# Mutating an antibody Fv against a DUF2726 protein

The target was a bacterial DUF2726 domain-containing protein, possibly a single domain of it. The site spanned helices, strands and loops, with a mix of charged, polar and hydrophobic side chains.

Target sequence: MSEYDSENLMYALIKDLLKNEAFSKLDVISQQPLNSLICNFHKLSDEEAAYAKNPLTHIDFLIFSTIDKSPMLAIEVDGYAYHNDNIKQSQRDKLKDSVLEKYNIPLIRFSTTGSMEKEKLEKRLMELI

Starting Fv: VH: QVQLQESGPGLVKPSETLSLTCTVSGFSFLGTILHWVRQAPGKGLEWLGVIQVSERPYYNTPFTSRLTISVDTSKNQFSLKLSSVTAADTAVYYCARRYSDKEDHWGQGTLVTVSS VL: EIVLTQSPDFQSVTPKEKVTITCRASQSIGYFLHWYQQKPDQSPKLLIKHADESESGIPSRFSGSGSGTDFTLTINSLEAEDAATYYCQQAVEYPLTFGQGTKLEIK

Modelled complex:
């Protein structure tokens, strides 16, 4: 399964999950620029700041509140078939995780070999609302 | 499958407005960041600009007065308009979906000729 | 604006030889440099991202190196199908910019 097939499936899964009345005030956006979520960069190391300022750096999916646009949960889908053995991609993933943590944006990662994604995501969202 | 397709008129008269669309499918349109690039015959690649959801487009400096990039989410279309064209604007125009950590996706390109 | 300067502009090459193309940036761009291949009448194709990371499906004879301001694309043992124009591109800040291109032809 290609990286883009996994992302398309995840998007459909998220949209379906958000039909639940418990999540009626949430929505999802794909490919959210990371730098749009950061109001200042002084909390970041030089390496983190360079990574986060890059205009091509994105989060695969962001679930956010429709009330005030606040971020609720970042979702990353790891494309094993294209990038699993890429050490530099793994290092960039760690930078992204660290940036999201420093700005208190919860993160969940799914792999293309994983299962039970809808159940895991629903559980995580229930913990956050 | 991610697919991008440029379309528009192949011939535009000088001083008029060049208008193109890029139709995208195979991914969530609402998060897409789309770039426009052109290439004059026999010349190199020239980045024109980019648009992303809920943000102003960013234009390359020479084009800031003539270029408009927009999006219509109801039609899954991105649009490019270049006003006051001259023969120097004759080129193949590409749309592309480009991210730091993902594969590039480019349209096939569409040739626009500016001629009387 | 970051200017990228490639060398050479044109090279006529014998099959199976090693080819080196350079790209120099007007200011440091870290490792945010990409290499594209464009064959006649085709869209650009990404070969190398982030200076030295091969894109999926790219033959192993293509490799990239460098950081900061000086970058190199290497084709080990050129094949006839590698005749194309090669572009470097920075992706560190807008406006994104391309090098002027290097055209490779087969002798």
């Amino acid at each position: 399964m290609s990286e883009y097939d996994s992302e398309n499936l995840m998007y459909a899964l998220i949209k379906d999950l958000l039909k639940n009345e418990a999540f009626s005030k949430l929505d999802v956006i794909s490919q959210q620029p990371l730098n749009s979520l950061i109001c200042n960069f002084h909390k970041l190391s030089d390496e983190e700041a360079a990574y986060a300022k890059n205009p091509l750096t994105h989060i695969d999916f962001l679930i956010f509140s429709t009330i005030d646009k606040s971020p609720m949960l970042a979702i990353e889908v790891d494309g094993y078939a294209y990038h699993n053995d890429n050490i530099k991609q793994s290092q960039r993933d760690k930078l992204k995780d660290s940036v999201l943590e420093k700005y208190n944006i919860p993160l969940i990662r799914f792999s293309t070999t994983g299962s039970m994604e809808k159940e895991k995501l629903e559980k995580r969202l229930m913990e956050l609302i | 499958q991610v697919q991008l397709q440029e379309s528009g008129p192949g011939l535009v008269k000088p001083s008029e407005t060049l208008s193109l669309t890029c139709t995208v499918s195979g991914f969530s349109f609402l998060g897409t960041i789309l770039h426009w690039v052109r290439q004059a015959p026999g010349k190199g690649l020239e980045w024109l600009g980019v648009i992303q959801v809920s943000e102003r487009p960013y234009y390359n400096t020479p084009f800031t007065s003539r270029l408009t990039i927009s999006v219509d989410t109801s039609k899954n279309q991105f649009s490019l308009k270049l006003s006051s064209v001259t023969a120097a604007d004759t080129a193949v125009y590409y749309c592309a979906r480009r991210y730091s950590d993902k594969e590039d996706h480019w349209g096939q390109g569409t040739l626009v000729t500016v001629s009387s | 604006e970051i200017v990228l300067t490639q060398s050479p502009d044109f090279q006529s090459v014998t099959p199976k030889e090693k080819v080196t193309i350079t790209c120099r940036a007007s200011q440091s761009i870290g490792y945010f440099l990409h290499w594209y291949q464009q064959k006649p009448d085709q869209s650009p194709k990404l070969l190398i991202k982030h200076a030295d990371e091969s894109e999926s499906g790219i033959p192993s004879r293509f490799s990239g190196s460098g950081s900061g301001t000086d970058f190199t694309l290497t084709i080990n043992s050129l094949e006839a199908e590698d005749a194309a124009t090669y572009y470097c591109q920075q992706a560190v800040e807008y406006p994104l910019t391309f090098g002027q291109g290097t055209k490779l032809e087969i002798k």

All structures and outcomes were computed, so statements about binding describe the quality of a predicted interface, untested by experiment. The prefixes H: and L: mark the binder's heavy and light chains, and unprefixed residues belong to the target. Numbering runs sequentially along each chain. Each mutant was compared with the parent sequence, meaning the best design up to that point.

## Mutant 1

G to L at position H:31, in CDR-H1, was predicted to bind worse than the starting Fv. The mutation put a branched hydrophobic side chain on a flexible backbone position. Neither design could be placed reliably on the target, so contacts could not explain the decline.

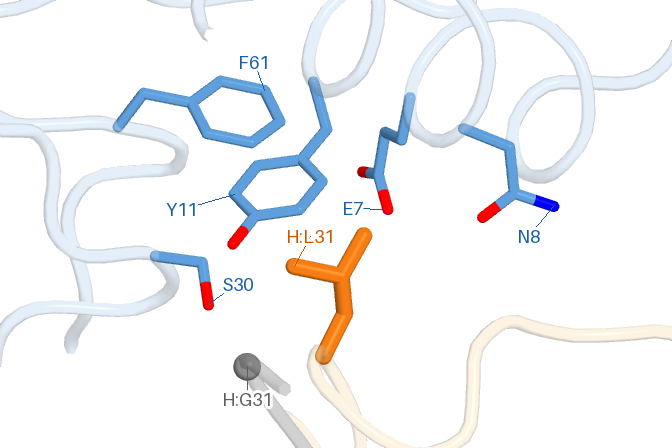
G to L at position H:31, with the parent overlaid on the mutant's pose, the old side chain gray, the new one orange, and target E7, N8, Y11, S30 and F61 blue. Here and below, any dashes link polar atoms that lie close in one sampled model; the text goes by what most predictions agree on, which may be fewer bonds.

## Mutant 2

Y to K at position L:94 weakened predicted binding. An aromatic ring in CDR-L3 gave way to a flexible, positively charged chain, but both poses were too uncertain to show what was lost.

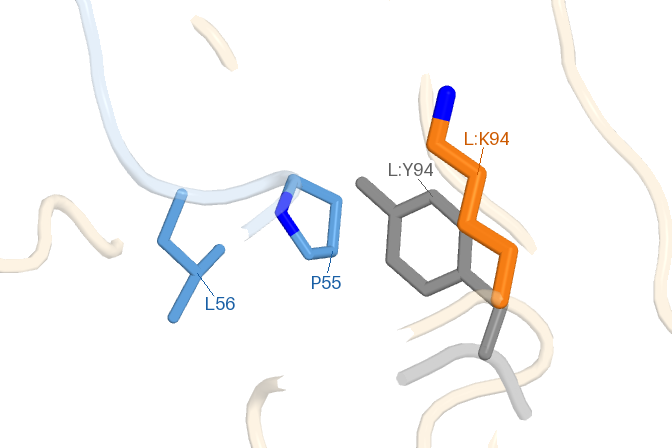
Y to K at position L:94, with target P55 and L56.

## Mutant 3

With G to L at position H:26 and D to Q at position H:101, predicted binding was weaker. The pair added bulk to CDR-H1 and removed a negative charge from CDR-H3. No dependable pose emerged, and the two effects could not be separated.

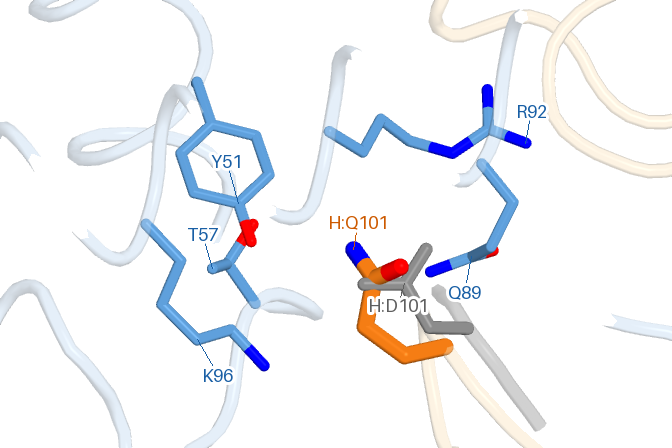
D to Q at position H:101, with target Y51, T57, Q89, R92 and K96.

## Mutant 4

Y to F at position L:31 was predicted to bind worse. This CDR-L1 mutation removed only a hydroxyl, and with the binding mode unresolved, no partner for that group could be identified.

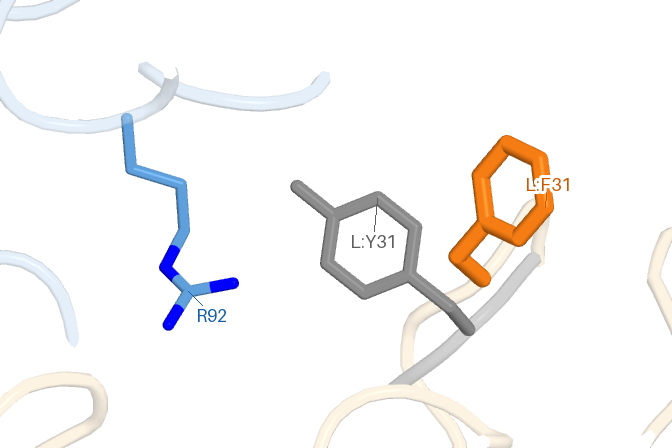
Y to F at position L:31, with target R92.

## Mutant 5

E to V at position H:103 gave weaker predicted binding. Replacing this CDR-H3 acid with a small hydrophobic residue left the placement uncertain and the cause unknown. The starting Fv remained the parent sequence.

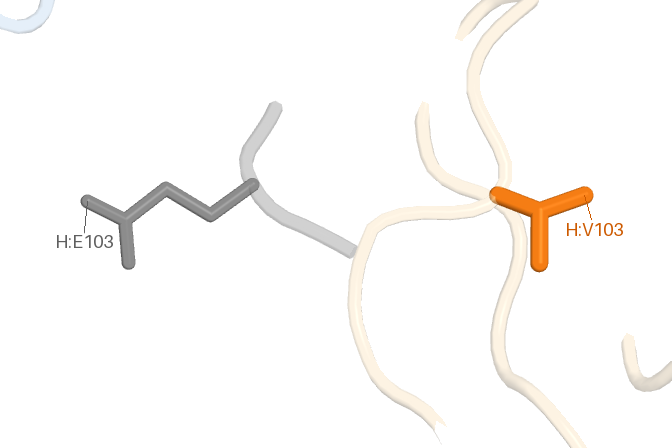
E to V at position H:103, with the parent overlaid on the mutant's pose and no target residue close enough to draw.

## Mutant 6

The mutant combining G to L at position H:31 with Q to E at position H:52 was predicted to bind far better, and it became the parent sequence. The Fv now had a well-defined pose, although H:L31 only grazed Q31, and H:E52, in CDR-H2, only brushed P33 and P55.

Such faint contacts did not account for so large a gain. The leucine alone had done worse in mutant 1, which suggested that the glutamate mattered, either by itself or in combination with it.

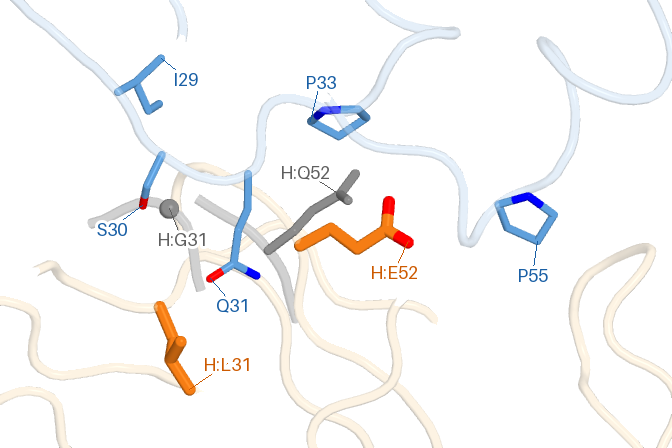
Q to E at position H:52 and G to L at position H:31, with target I29, S30, Q31, P33 and P55.

## Mutant 7

T to Q at position H:32, together with D to V at position H:101, made predicted binding far weaker. In the parent sequence, H:T32 rested against I29 and hydrogen-bonded to the S30 backbone. H:D101 formed salt bridges with R92 and K96 and hydrogen bonds with Y51 and Q89. The mutant had no reliable pose. Valine could supply none of the aspartate's polar bonds, a plausible cause, though either mutation could have contributed.

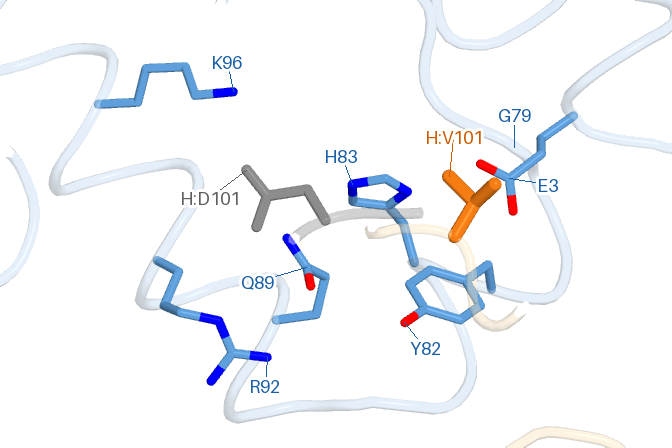
D to V at position H:101, overlaid on the parent's pose, with target residues including Y82, Q89, R92 and K96.

## Mutant 8

F to W at position L:32 was predicted to bind far worse. The CDR-L1 phenylalanine had lain against A50 and N54, and with tryptophan the Fv could no longer be placed with confidence. The larger indole may not have fitted that space.

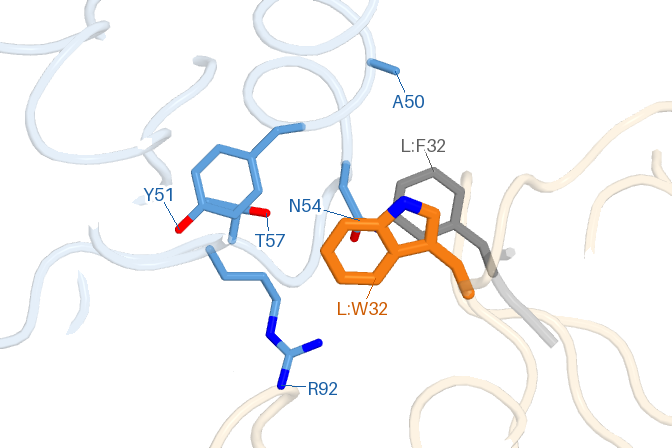
F to W at position L:32, with target A50, Y51, N54, T57 and R92.

## Mutant 9

After F to S at position H:29 and T to Q at position H:32, predicted binding was weaker. H:F29 had nestled among E7, Y11, S30 and F61, whereas serine packed only against Y11 and hydrogen-bonded to S30. H:Q32 still met I29 but lacked the threonine's bond to the S30 backbone. Hydrogen bonds from H:D101 to Y51 and from H:K102 to the V77 backbone also disappeared.

Reduced packing and lost bonds may both have mattered. A pose survived here with H:Q32, hinting that valine had been the more damaging change in mutant 7.

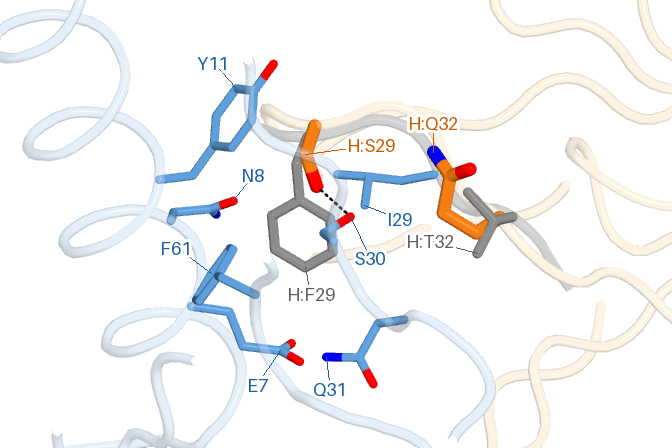
F to S at position H:29 and T to Q at position H:32, with target residues including E7, Y11, I29, S30 and F61.

## Mutant 10

On its own, D to Q at position H:101 left predicted binding far weaker. The pose became unreliable. Glutamine can form hydrogen bonds, but it is longer and neutral, so it could not reproduce the salt bridges to R92 and K96. Polarity alone appeared insufficient for this basic patch.

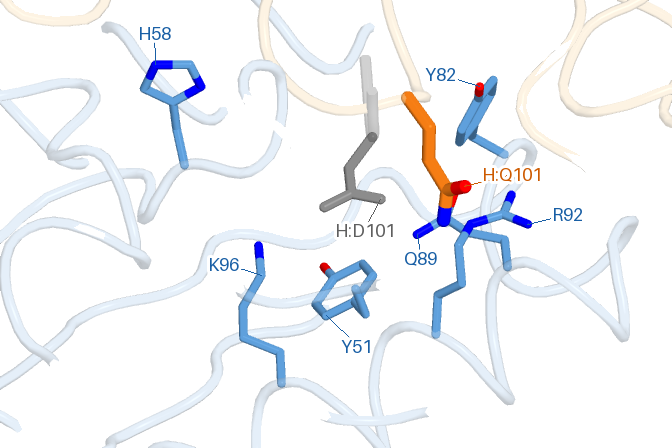
D to Q at position H:101, overlaid on the parent's pose, with target residues including Y51, Q89, R92 and K96.

## Mutant 11

S to M at position H:100 strengthened predicted binding and was carried forward. The CDR-H3 serine had contacted only L56. Methionine gave up a side-chain hydrogen bond but kept the backbone-to-backbone bond with L56, and it packed against Y51, N54, L56 and T57.

This broader fit probably outweighed the loss of a salt bridge between H:K102 and E3. A close approach between the positive charges of L:K49 and R92 also vanished, which may have helped.

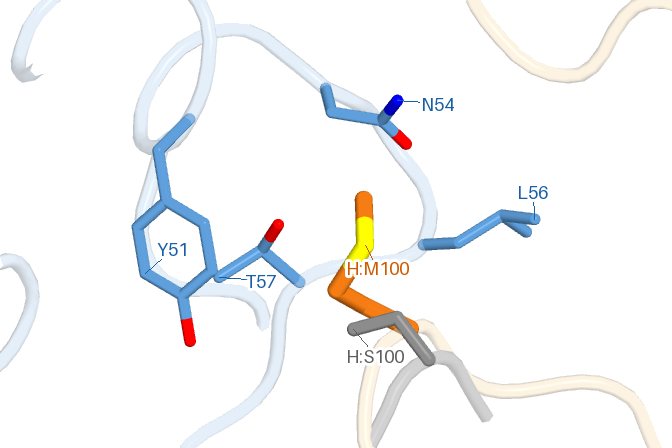
S to M at position H:100, with target Y51, N54, L56 and T57.

## Mutant 12

Pairing M to Y at position H:100 with D to Y at position L:52 gave a mutant predicted to bind far worse. No trustworthy pose remained. A rigid ring may have fitted poorly where methionine had lain, and tyrosine could not replace the salt bridge from L:D52 to K88. Neither mutation was tested alone.

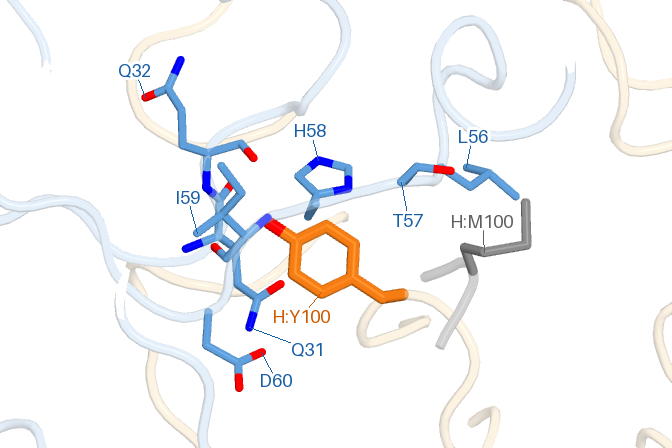
M to Y at position H:100, overlaid on the parent's pose, with target residues including Q31, L56, T57, H58 and D60.

## Mutant 13

Predicted binding was far weaker with E to Y at position L:53. This CDR-L2 glutamate had hydrogen-bonded to N86, leaned on K88 and formed a salt bridge with R92. Tyrosine merely skimmed A81, N86, Q89 and R92, and H:G26 and H:S28 lost their hydrogen bonds to N8. New packing of L:Y31 against R92 and H:K102 against E3 apparently could not compensate.

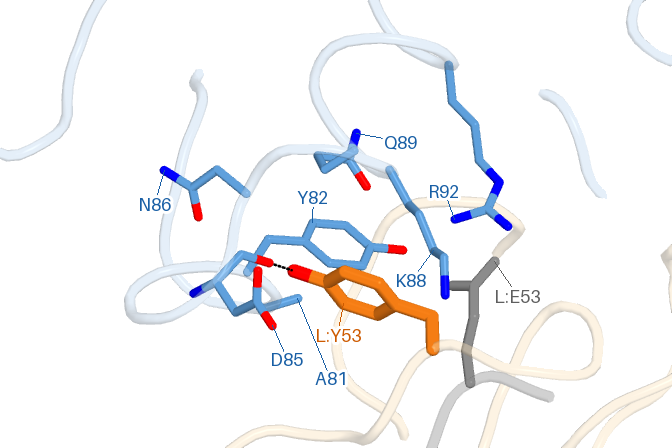
E to Y at position L:53, with target residues including A81, N86, K88, Q89 and R92.

## Mutant 14

I to P at position H:33 was predicted to bind better, and this mutant became the parent sequence. Isoleucine had scarcely reached H58, whereas proline sat against both Q31 and H58. H:E52 gained a hydrogen bond to H58, and H:K102 recovered its salt bridge with E3.

In exchange, H:T32 lost its hydrogen bonds to the S30 and Q31 backbones, and H:S28 no longer packed against N8. Proline's compact, constrained ring may have reseated CDR-H1 in a way that suited the interface overall.

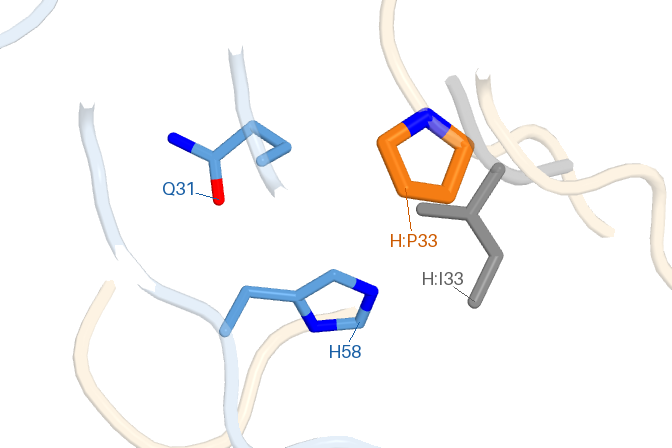
I to P at position H:33, with target Q31 and H58.

## Mutant 15

Y to H at position H:99 left predicted binding about the same, and the parent sequence was retained. Tyrosine had packed against Q31, and histidine hydrogen-bonded to it instead, seemingly an even trade. H:D101 lost its packing against Y51, L:H50 lost a hydrogen bond to R92, and L:K49 again came near R92, all with little net effect.

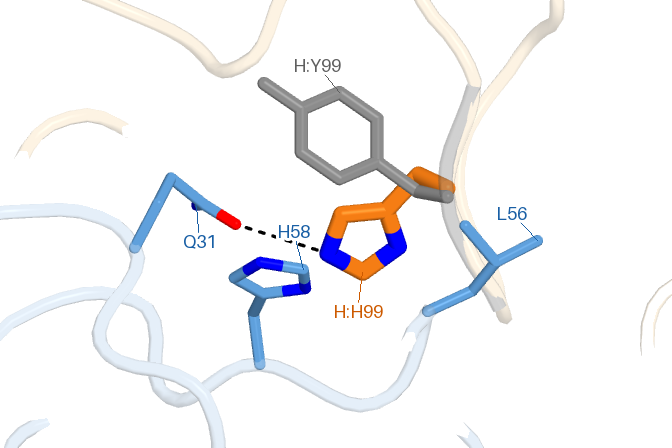
Y to H at position H:99, with target Q31, L56 and H58.

## Mutant 16

D to L at position H:101 was predicted to bind far worse. The Fv lost its defined pose. Leucine resembles aspartate in shape but offers no charge for R92 and K96, nor side-chain hydrogen bonds for Y51 and Q89. Alongside the glutamine and valine mutants, this pointed to a need for the carboxylate.

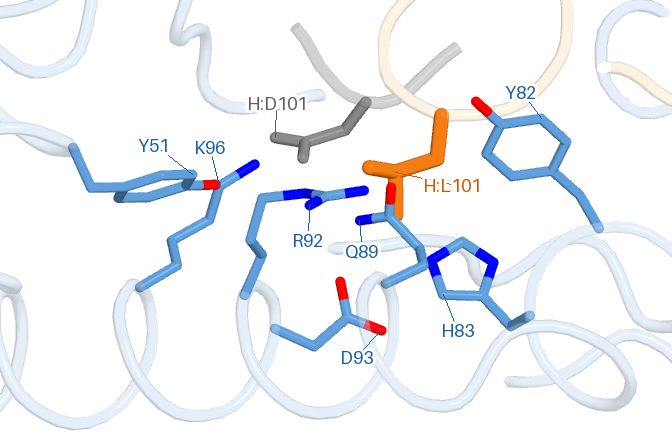
D to L at position H:101, overlaid on the parent's pose, with target residues including Y51, Q89, R92 and K96.

## Mutant 17

F to W at position H:27 plus E to Y at position H:103 produced far weaker predicted binding. H:F27 had rested on Y4, while H:E103 had made only marginal contact with E3 and Y82. Added bulk or lost charge could have been responsible, but the mutant's uncertain pose and paired mutations left the cause open.

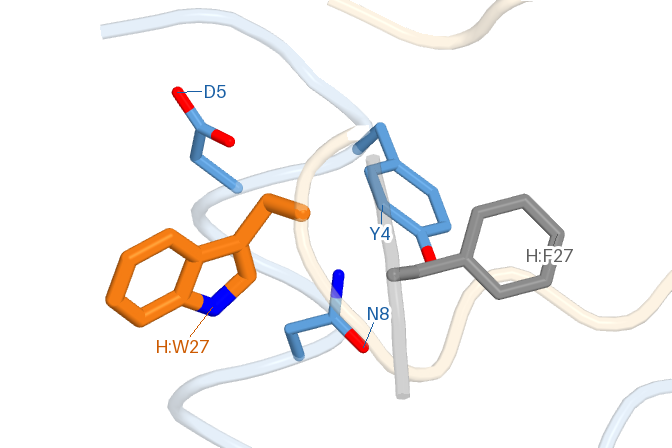
F to W at position H:27, overlaid on the parent's pose, with target Y4, D5 and N8.

## The final design

Mutant 14 was the best design overall and was predicted to bind far better than the starting Fv. It carried G to L at position H:31, I to P at position H:33, Q to E at position H:52 and S to M at position H:100. The light chain was unchanged.

Final Fv: VH: QVQLQESGPGLVKPSETLSLTCTVSGFSFLLTPLHWVRQAPGKGLEWLGVIEVSERPYYNTPFTSRLTISVDTSKNQFSLKLSSVTAADTAVYYCARRYMDKEDHWGQGTLVTVSS VL: EIVLTQSPDFQSVTPKEKVTITCRASQSIGYFLHWYQQKPDQSPKLLIKHADESESGIPSRFSGSGSGTDFTLTINSLEAEDAATYYCQQAVEYPLTFGQGTKLEIK

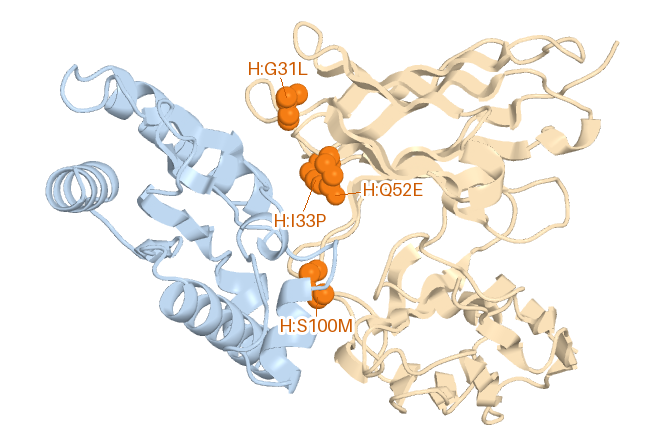
The final complex, with the target pale blue, the binder pale orange and side chains that differ from the start as orange spheres.

## What the predictions favored

The clearest preference was for acids facing the target's basic helix: H:D101 at R92 and K96, and L:E53 at R92. L:D52 paired with K88, though its contribution was never isolated. Conversely, H:K102 supplied a positive charge to E3, E7 and D60.

For packing, the predictions favored a flexible hydrophobic methionine at H:100 against Y51, N54, L56 and T57, and a compact proline at H:33 against Q31 and H58, with H:E52 also bonding to H58. H:F27 covered Y4, H:F29 and H:L30 met Y11, L:F32 lay against A50 and N54, and L:Y94 against P55 and L56. Position H:99 accepted tyrosine or histidine.

The changes to avoid, by these predictions, were neutral replacements for H:D101 or L:E53 and a larger ring at L:32. Bulkier aromatics at H:27 or H:100 and a small polar residue at H:29 also looked unfavorable, but that evidence came only from paired mutations.